Designing a nanobody against a Bacillus 3-oxoacyl-ACP synthase

A lone phenylalanine sits among the leucines and isoleucines of this binding site, where a helix meets a few strands. The target was a 3-oxoacyl-ACP synthase from the Bacillus cereus group, or possibly one domain of it, and the binder was a 122-residue nanobody. All the structures and binding outcomes here were computed, and none was measured.

Target sequence: MLEDQNKVNRPILTDDTKERIQRSLQQSLEYNEEVFLSYYRKGYLHHQYITVTSIDPGNKLIHCLDAFNTHTQLKFDELIDIK

Starting nanobody: QVQLQESGGGLVQPGGSLRLSCAASGYTPDFYVDNWVRQAPGEGREWVSGINSKRGPTYYADSVKGRFTIARDNVKNTLYLLMDSLKSDDTAVYYCARLEIGNLLWDFKYYWGQGTQVTVSS

Computed backbone of the complex, before any changes:
Amino acid sequence: MLEDQNKVNRPILTDDTKERIQRSLQQSLEYNEEVFLSYYRKGYLHHQYITVTSIDPGNKLIHCLDAFNTHTQLKFDELIDIK
Amino acid sequence: QVQLQESGGGLVQPGGSLRLSCAASGYTPDFYVDNWVRQAPGEGREWVSGINSKRGPTYYADSVKGRFTIARDNVKNTLYLLMDSLKSDDTAVYYCARLEIGNLLWDFKYYWGQGTQVTVSS
């Protein structure tokens, strides 16, 4: 029986990957640099260029601008990778 | 550790203007992000605007673009929010908040002021 071909399980992040993500968030914040972000939402991996503008640790949110300069938000637990 | 104190809130009519201030005291690191965040009655917190300490770019939520201006006076160590063309939807408690990055893994520190009430009512 085929599984749901389009959905994947949430990737498990190593501590090394989590540390790299933090460093990339800080670099994007500090230098106003666009970064390539991967996130997991509702069974799918997504990829998008964003610029990080702020972090709200109380709500575990990351504030971003997308390529169209529209404000968007990502949850900490959605983040898979930032390059 | 930084301490933040807001002022300048009040009651205004729609279309009016206010300037909010946030005085910062205590330790100031090389990198931080200052923010305005608001909370309307019965709602969650809404990020409004931010300014990065290193390069000074300013950022705004779509709901306030063109009406609000964030600014920082580094000599006075004071953050401002200049609010024009106020609407009833802008009614909220406004907080300044400073994001600092700590030394531990995922150690994001967010220091809050006490809040100042802005009420826009006809």

Numbering runs sequentially along each chain and follows no antibody scheme. In the starting model, the nanobody's CDR3 loop lay against the target helix running through Glu19 and Glu30 and reached that phenylalanine, Phe76. CDR1 and CDR2 met the end of the helix and the nearby strands, while framework Trp47 rested on the target's His63 and His71. Each mutant was made from the best design so far, called the reference, and compared with it. All edits were to the nanobody.

(1) Leu105Val/Phe108Leu shrank two CDR3 side chains. Leu105 had touched the target's Glu19, and Phe108 had lain against its Gln22, Ile55, Pro57 and Phe76. The modelled interface deteriorated. The mutant could not be placed reliably on the target, so lost hydrophobic coverage is only a plausible explanation, and neither edit can be singled out.

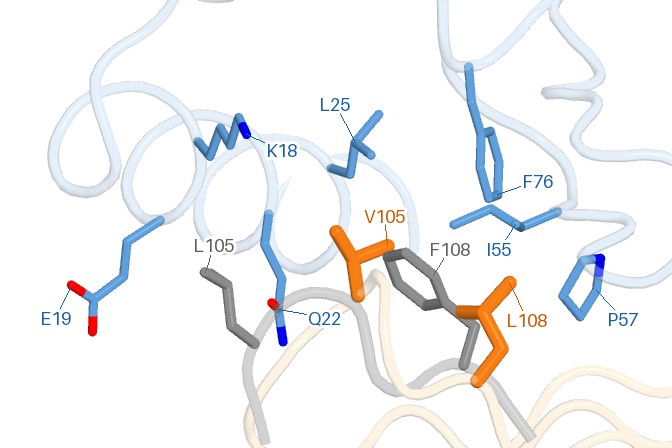
Leu105Val/Phe108Leu laid onto the reference pose, with old side chains in gray, new ones in orange, and target residues including Glu19, Ile55 and Phe76 in blue. Only one of the repeated predictions is pictured each time, with dashes for its possible hydrogen bonds; the discussion ignores those that don't recur across predictions.

(2) Tyr59Leu replaced a CDR2 tyrosine that hydrogen-bonded to the target's Asn32 and leaned on its Thr53 and Leu65. This was predicted to impair binding. No dependable bound structure emerged, but leucine has neither a hydroxyl nor a flat ring, and either loss could have mattered.

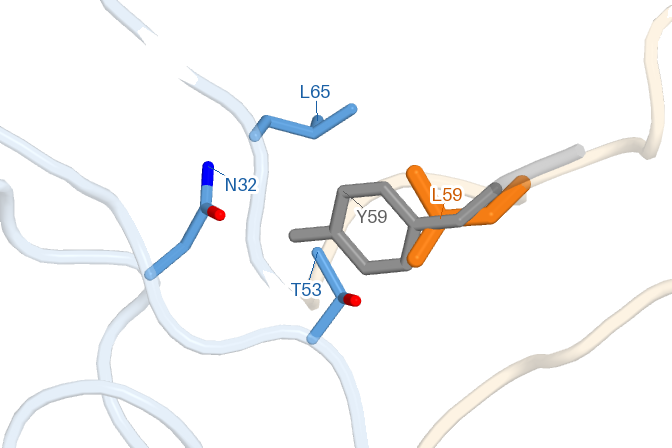
Tyr59Leu beside the target's Asn32, Thr53 and Leu65.

(3) Phe31Lys/Tyr110Gln exchanged two aromatic residues for flexible polar ones. Phe31 in CDR1 had covered the target's Leu29 and Glu30, while Tyr110 in CDR3 had touched target Pro57. Predicted binding was essentially unchanged, and the starting design remained the reference. Lys31 left Leu29 but formed a salt bridge with Glu30, and Gln110 stayed on Pro57, joined by the nanobody's Leu99. Both rings may have been dispensable, or the gains and losses may have cancelled.

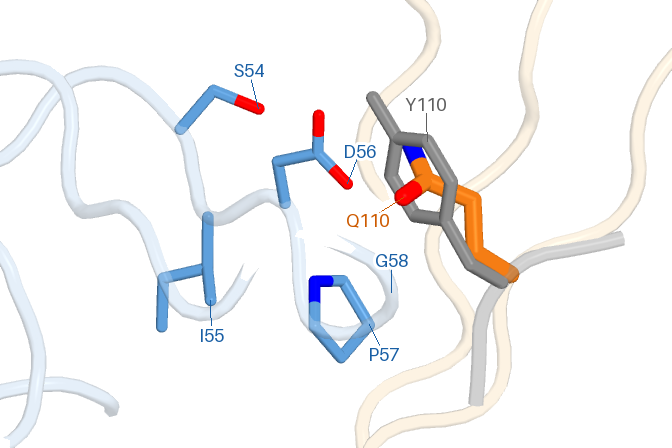
Tyr110Gln beside the target stretch from Ser54 to Gly58, including Pro57.

(4) Asn52Lys/Leu105Ile edited CDR2 and CDR3 together. Asn52 had hydrogen-bonded to the backbone of target Leu29, and Leu105 had rested on target Glu19. The modelled interface improved, and both edits entered the reference. Lys52 kept the Leu29 bond, added hydrogen bonds to the target's Val52 backbone and Asn32, and lay along Leu29 and Thr53. Ile105 only grazed target Gln22. Elsewhere, the nanobody's Lys54 lost its salt bridge to target Glu30, which Ile101 now touched. Lysine's reach probably helped it tie helix to strand, although this pair alone could not assign the credit.

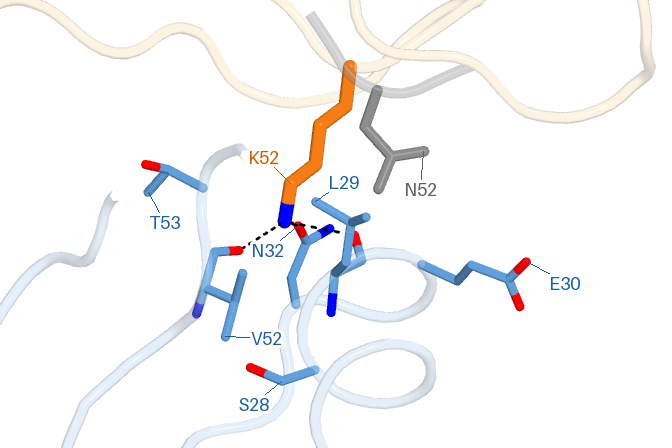
Asn52Lys among the target's Leu29, Asn32, Val52 and Thr53.

(5) Phe31Val/Phe108Met removed one ring from the target's Leu29 and Glu30 and another from its Ile55 and Pro57. Together, the edits were predicted to impair binding. The mutant's position was too uncertain to read contacts from. Since an earlier pair had tolerated the loss of Phe31, suspicion falls on Met108, though valine at 31 need not behave as lysine did.

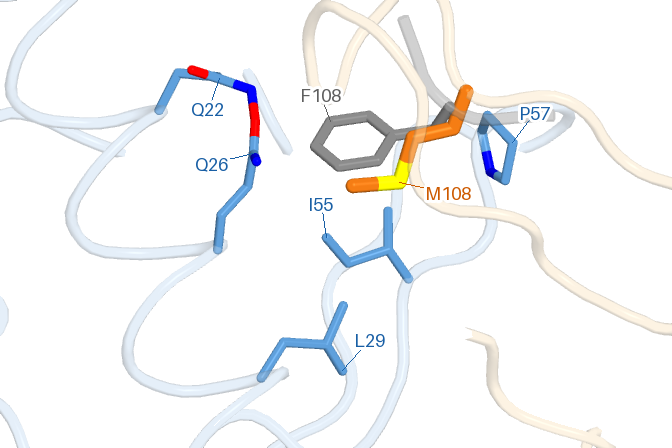
Phe108Met laid onto the reference pose near the target's Gln26, Ile55 and Pro57.

(6) Asn35Thr/Lys52Leu altered two polar contact points. Asn35 in CDR1 had hydrogen-bonded to target Ser54, and Lys52 to target Asn32 and the backbones of Leu29 and Val52. The modelled interface deteriorated sharply, leaving no trustworthy arrangement of the two proteins. A leucine side chain cannot donate lysine's hydrogen bonds, which is a likely cause, but the shorter threonine may also have fallen short of Ser54.

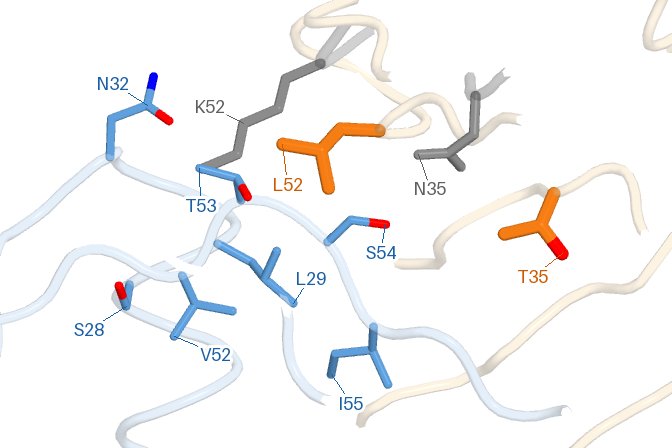
Asn35Thr/Lys52Leu with the target's Leu29, Asn32, Val52 and Ser54.

(7) Ile105Leu restored the original residue where isoleucine had just brushed target Gln22. The modelled interface improved greatly, and this mutant became the reference, with Lys52 retained. Leu105 settled against the target's Glu19, Gln22 and Arg23, and neighbouring Trp106 gained a backbone hydrogen bond to target Gln26. The two isomers have the same size, so shape was the probable cause: leucine branches farther from the backbone and may fit this face of the helix more easily.

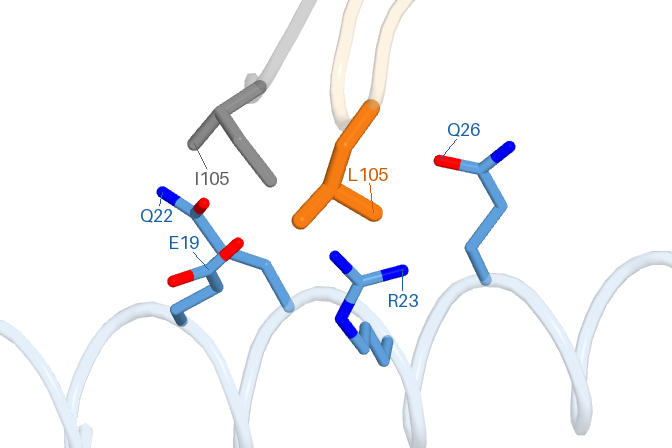
Ile105Leu against the target's Glu19, Gln22, Arg23 and Gln26.

(8) Pro57Ser/Tyr59Leu changed two CDR2 residues around target Asn32. The nanobody's Pro57 had pressed against it, while Tyr59 had hydrogen-bonded to it and touched target Thr53 and Leu65. The pair was predicted to impair binding severely. Ser57 made its own bond to Asn32, and Leu59 met the target's Thr53, His63, Cys64 and His71. Over in CDR3, Leu105 lost target Arg23 and Trp106 lost its bond to Gln26, suggesting that the nanobody sat differently as a whole.

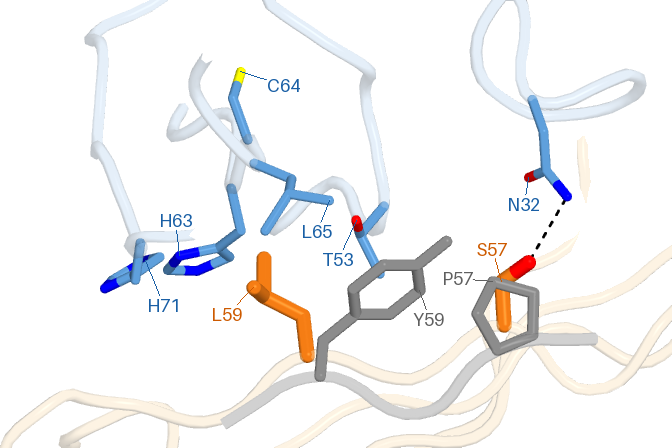
Pro57Ser/Tyr59Leu near the target's Asn32, Thr53, His63 and His71.

(9) Leu104Ser put a small polar residue at a CDR3 position with no lasting target contact. The modelled interface deteriorated. Serine made no steady contact either, and the nanobody's Phe108 slipped away from target Gln26. The contacts explain little here, though leucine may have supported the loop's shape.

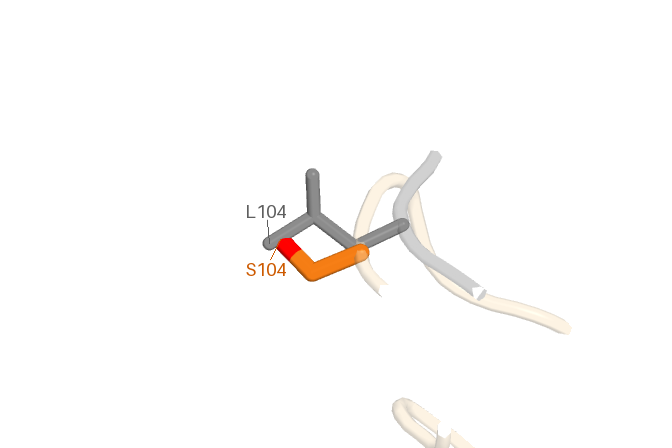
Leu104Ser, with no target residue near enough to draw.

(10) Tyr59Leu was tried alone on the reference carrying Lys52, where the tyrosine still bonded to target Asn32 and lay on Thr53 and Leu65. Again the edit was predicted to impair binding. Leucine kept Thr53 and Leu65 and added His71, but could not bond to Asn32. The nanobody's Arg55 picked up a backbone bond to that residue, while its Lys65 and Trp106 lost their bonds to target Asn69 and Gln26, respectively. Nonpolar contact alone apparently could not replace the tyrosine.

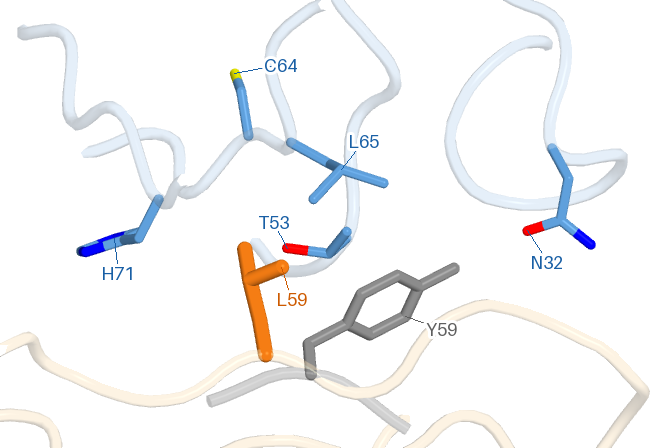
Tyr59Leu with the target's Asn32, Thr53, Leu65 and His71.

(11) Pro57Gln/Tyr59His placed polar residues where proline had touched target Asn32 and tyrosine had spanned Asn32, Thr53 and Leu65. A steep deterioration of the modelled interface followed. Gln57 both touched Asn32 and hydrogen-bonded to it, but His59 retained only Thr53, and CDR3 contacts shifted along the helix. Histidine may have been too short to do tyrosine's job, and losing proline may have loosened CDR2.

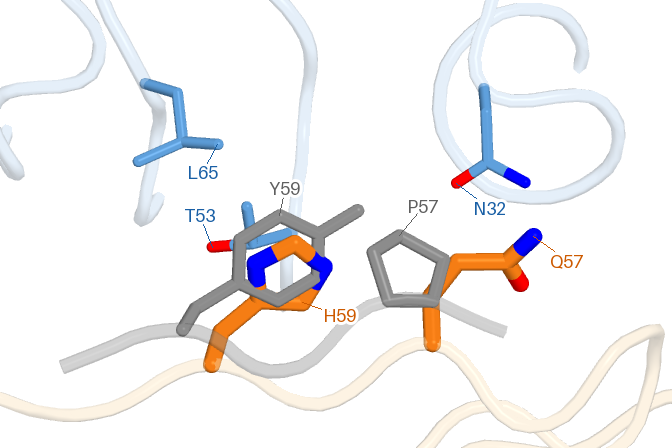
Pro57Gln/Tyr59His beside the target's Asn32, Thr53 and Leu65.

(12) Phe108Tyr added a hydroxyl to the ring that lay against the target's Gln26, Ile55 and Pro57. That small addition was predicted to impair binding greatly. Tyr108 held on to Ile55 and Pro57 but lost Gln26, and Trp106 lost both its bond to Gln26 and its contact with target Phe76. The hydroxyl was probably hard to accommodate in this largely nonpolar space and disturbed the nearby tryptophan.

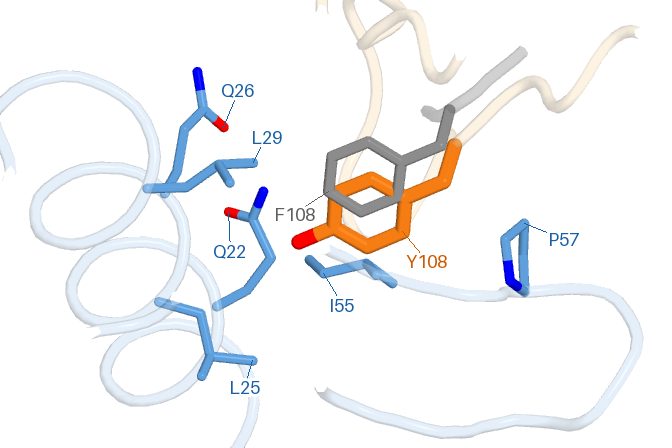
Phe108Tyr among the target's Leu25, Gln26, Ile55 and Pro57.

(13) Leu105Ile/Phe108Tyr combined edits to the leucine on target Glu19, Gln22 and Arg23 and the phenylalanine on target Gln26, Ile55 and Pro57. The modelled interface deteriorated badly, and the nanobody had no well-defined placement. Isoleucine and tyrosine had each been unfavorable separately at these positions, and nothing suggested that one made room for the other.

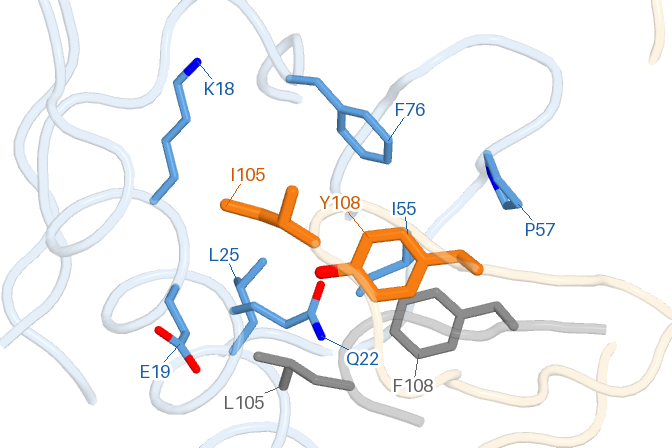
Leu105Ile/Phe108Tyr near the target's Glu19, Gln22, Ile55 and Phe76.

(14) Phe108Gly removed the entire side chain that had met the target's Gln26, Ile55 and Pro57. The predicted impairment of binding was large. New contacts could not be assigned with confidence, but glycine would be expected to leave a gap over the hydrophobic surface and make CDR3 more flexible.

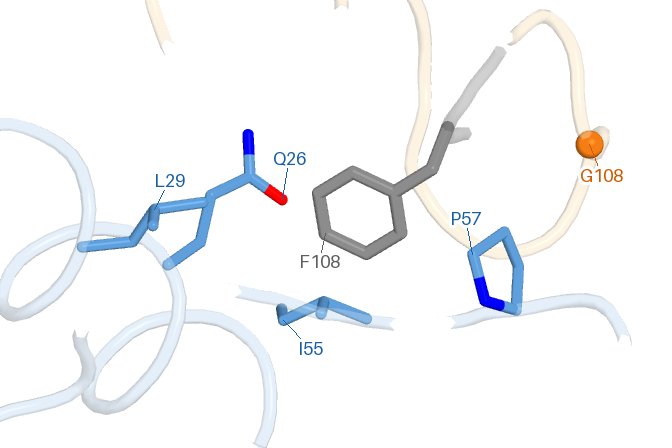
Phe108Gly laid onto the reference pose by the target's Gln26, Leu29, Ile55 and Pro57.

(15) Tyr59Leu/Leu105Ile edited both sides of the interface. Tyr59 had engaged the target's Asn32, Thr53 and Leu65, and Leu105 its Glu19, Gln22 and Arg23. Relative to the reference, the modelled interface deteriorated. Leu59 touched Thr53 and His71, Ile105 kept only Glu19, and the hydrogen bonds to target Asn69 and Gln26 disappeared. These losses resembled those seen with each residue separately, although they do not explain why the setback was not larger.

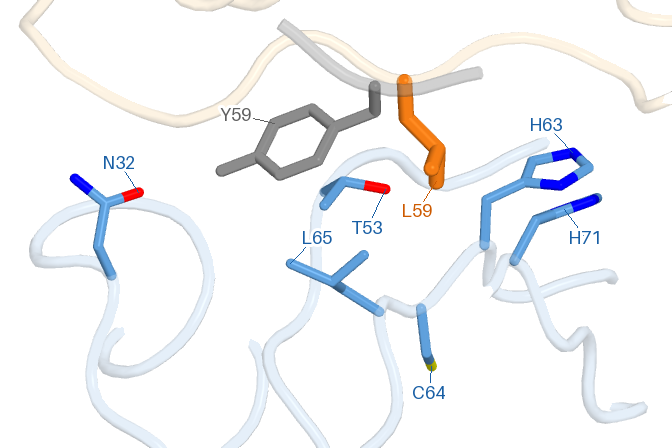
Tyr59Leu facing the target's Asn32, Thr53, His63, Leu65 and His71.

(16) Trp106Gln replaced the CDR3 residue that nestled among the target's Gln22, Leu25, Ile55, Ile62 and Phe76 and made a backbone hydrogen bond to Gln26. The edit was predicted to impair binding drastically. Glutamine merely skimmed Gln22, Arg23 and Gln26, and Leu105 lost its hold on Gln22. The broad indole ring had probably anchored the loop in the hydrophobic patch, which a smaller polar amide could not do.

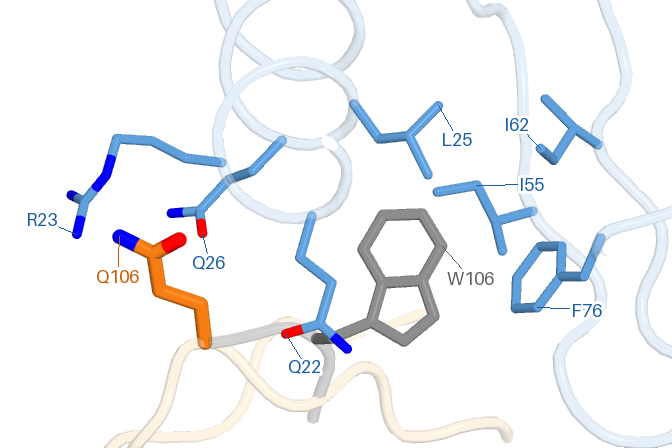
Trp106Gln with the target's Gln22, Leu25, Ile55, Ile62 and Phe76.

(17) Pro57Ser/Asn103Tyr changed the CDR2 proline resting on target Asn32 and a CDR3 asparagine with no persistent target contact. The modelled interface deteriorated markedly. Ser57 hydrogen-bonded to Asn32, Tyr103 found no stable partner, and Trp106 lost its bond to target Gln26. Every mutant lacking this proline had fared much worse, hinting that its rigidity mattered, but each had carried a second edit.

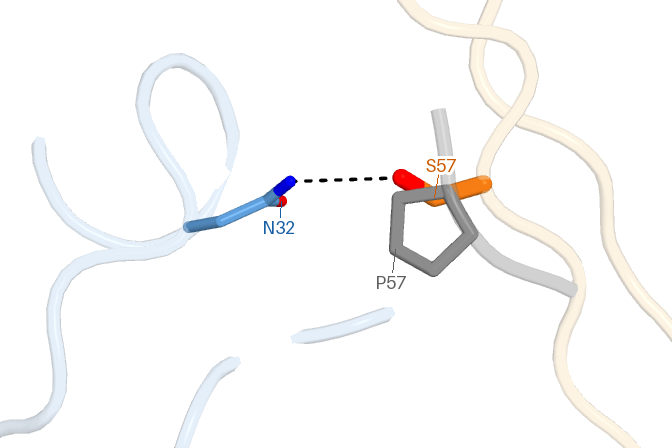
Pro57Ser beside the target's Asn32.

(18) Lys54Arg swapped one positive side chain for another at a CDR2 position that no longer made steady contact with the target. The modelled interface was about as good as before, and the reference was kept. Arginine also stayed unengaged, which probably explains why the swap mattered so little.

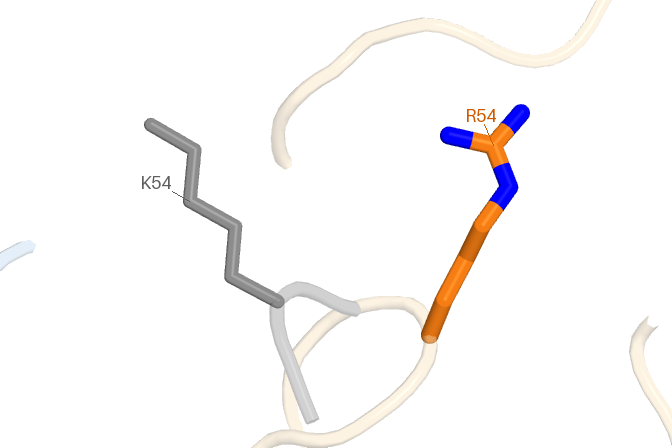
Lys54Arg, with the reference laid onto the mutant's pose and no target residue near enough to draw.

The best design overall was mutant 7: QVQLQESGGGLVQPGGSLRLSCAASGYTPDFYVDNWVRQAPGEGREWVSGIKSKRGPTYYADSVKGRFTIARDNVKNTLYLLMDSLKSDDTAVYYCARLEIGNLLWDFKYYWGQGTQVTVSS

Because position 105 had returned to leucine, it differed from the start only by Asn52Lys. That edit alone therefore accounted for a large improvement in predicted binding, although confidence in the final modelled interface was only moderate.

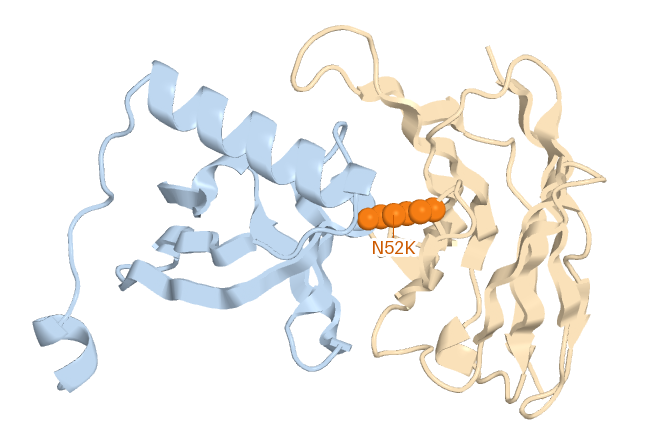
The final complex, with the target in pale blue, the nanobody in pale orange and the Asn52Lys side chain as orange spheres.

For this target, the predictions favor a hydrophobic CDR3 paired with a hydrogen-bonding CDR2. In CDR3, they favor tryptophan at 106 for the patch formed by the target's Leu25, Ile55, Ile62 and Phe76, phenylalanine at 108 over its Ile55 and Pro57, and leucine at 105 along the helix. In CDR2, they favor a long donor, lysine, at 52 to reach target Asn32 and the backbones of Leu29 and Val52, a hydroxyl-bearing tyrosine ring at 59, and probably a rigid proline at 57.

The models were indifferent to arginine at nanobody position 54, and to lysine at 31 paired with glutamine at 110. They argue against branching close to the backbone at 105, a small polar residue at 106, removing or hydroxylating the ring at 108, and leucine at 59. They also favor keeping Leu104 over serine, a reminder that a loop residue can matter without steadily touching the target.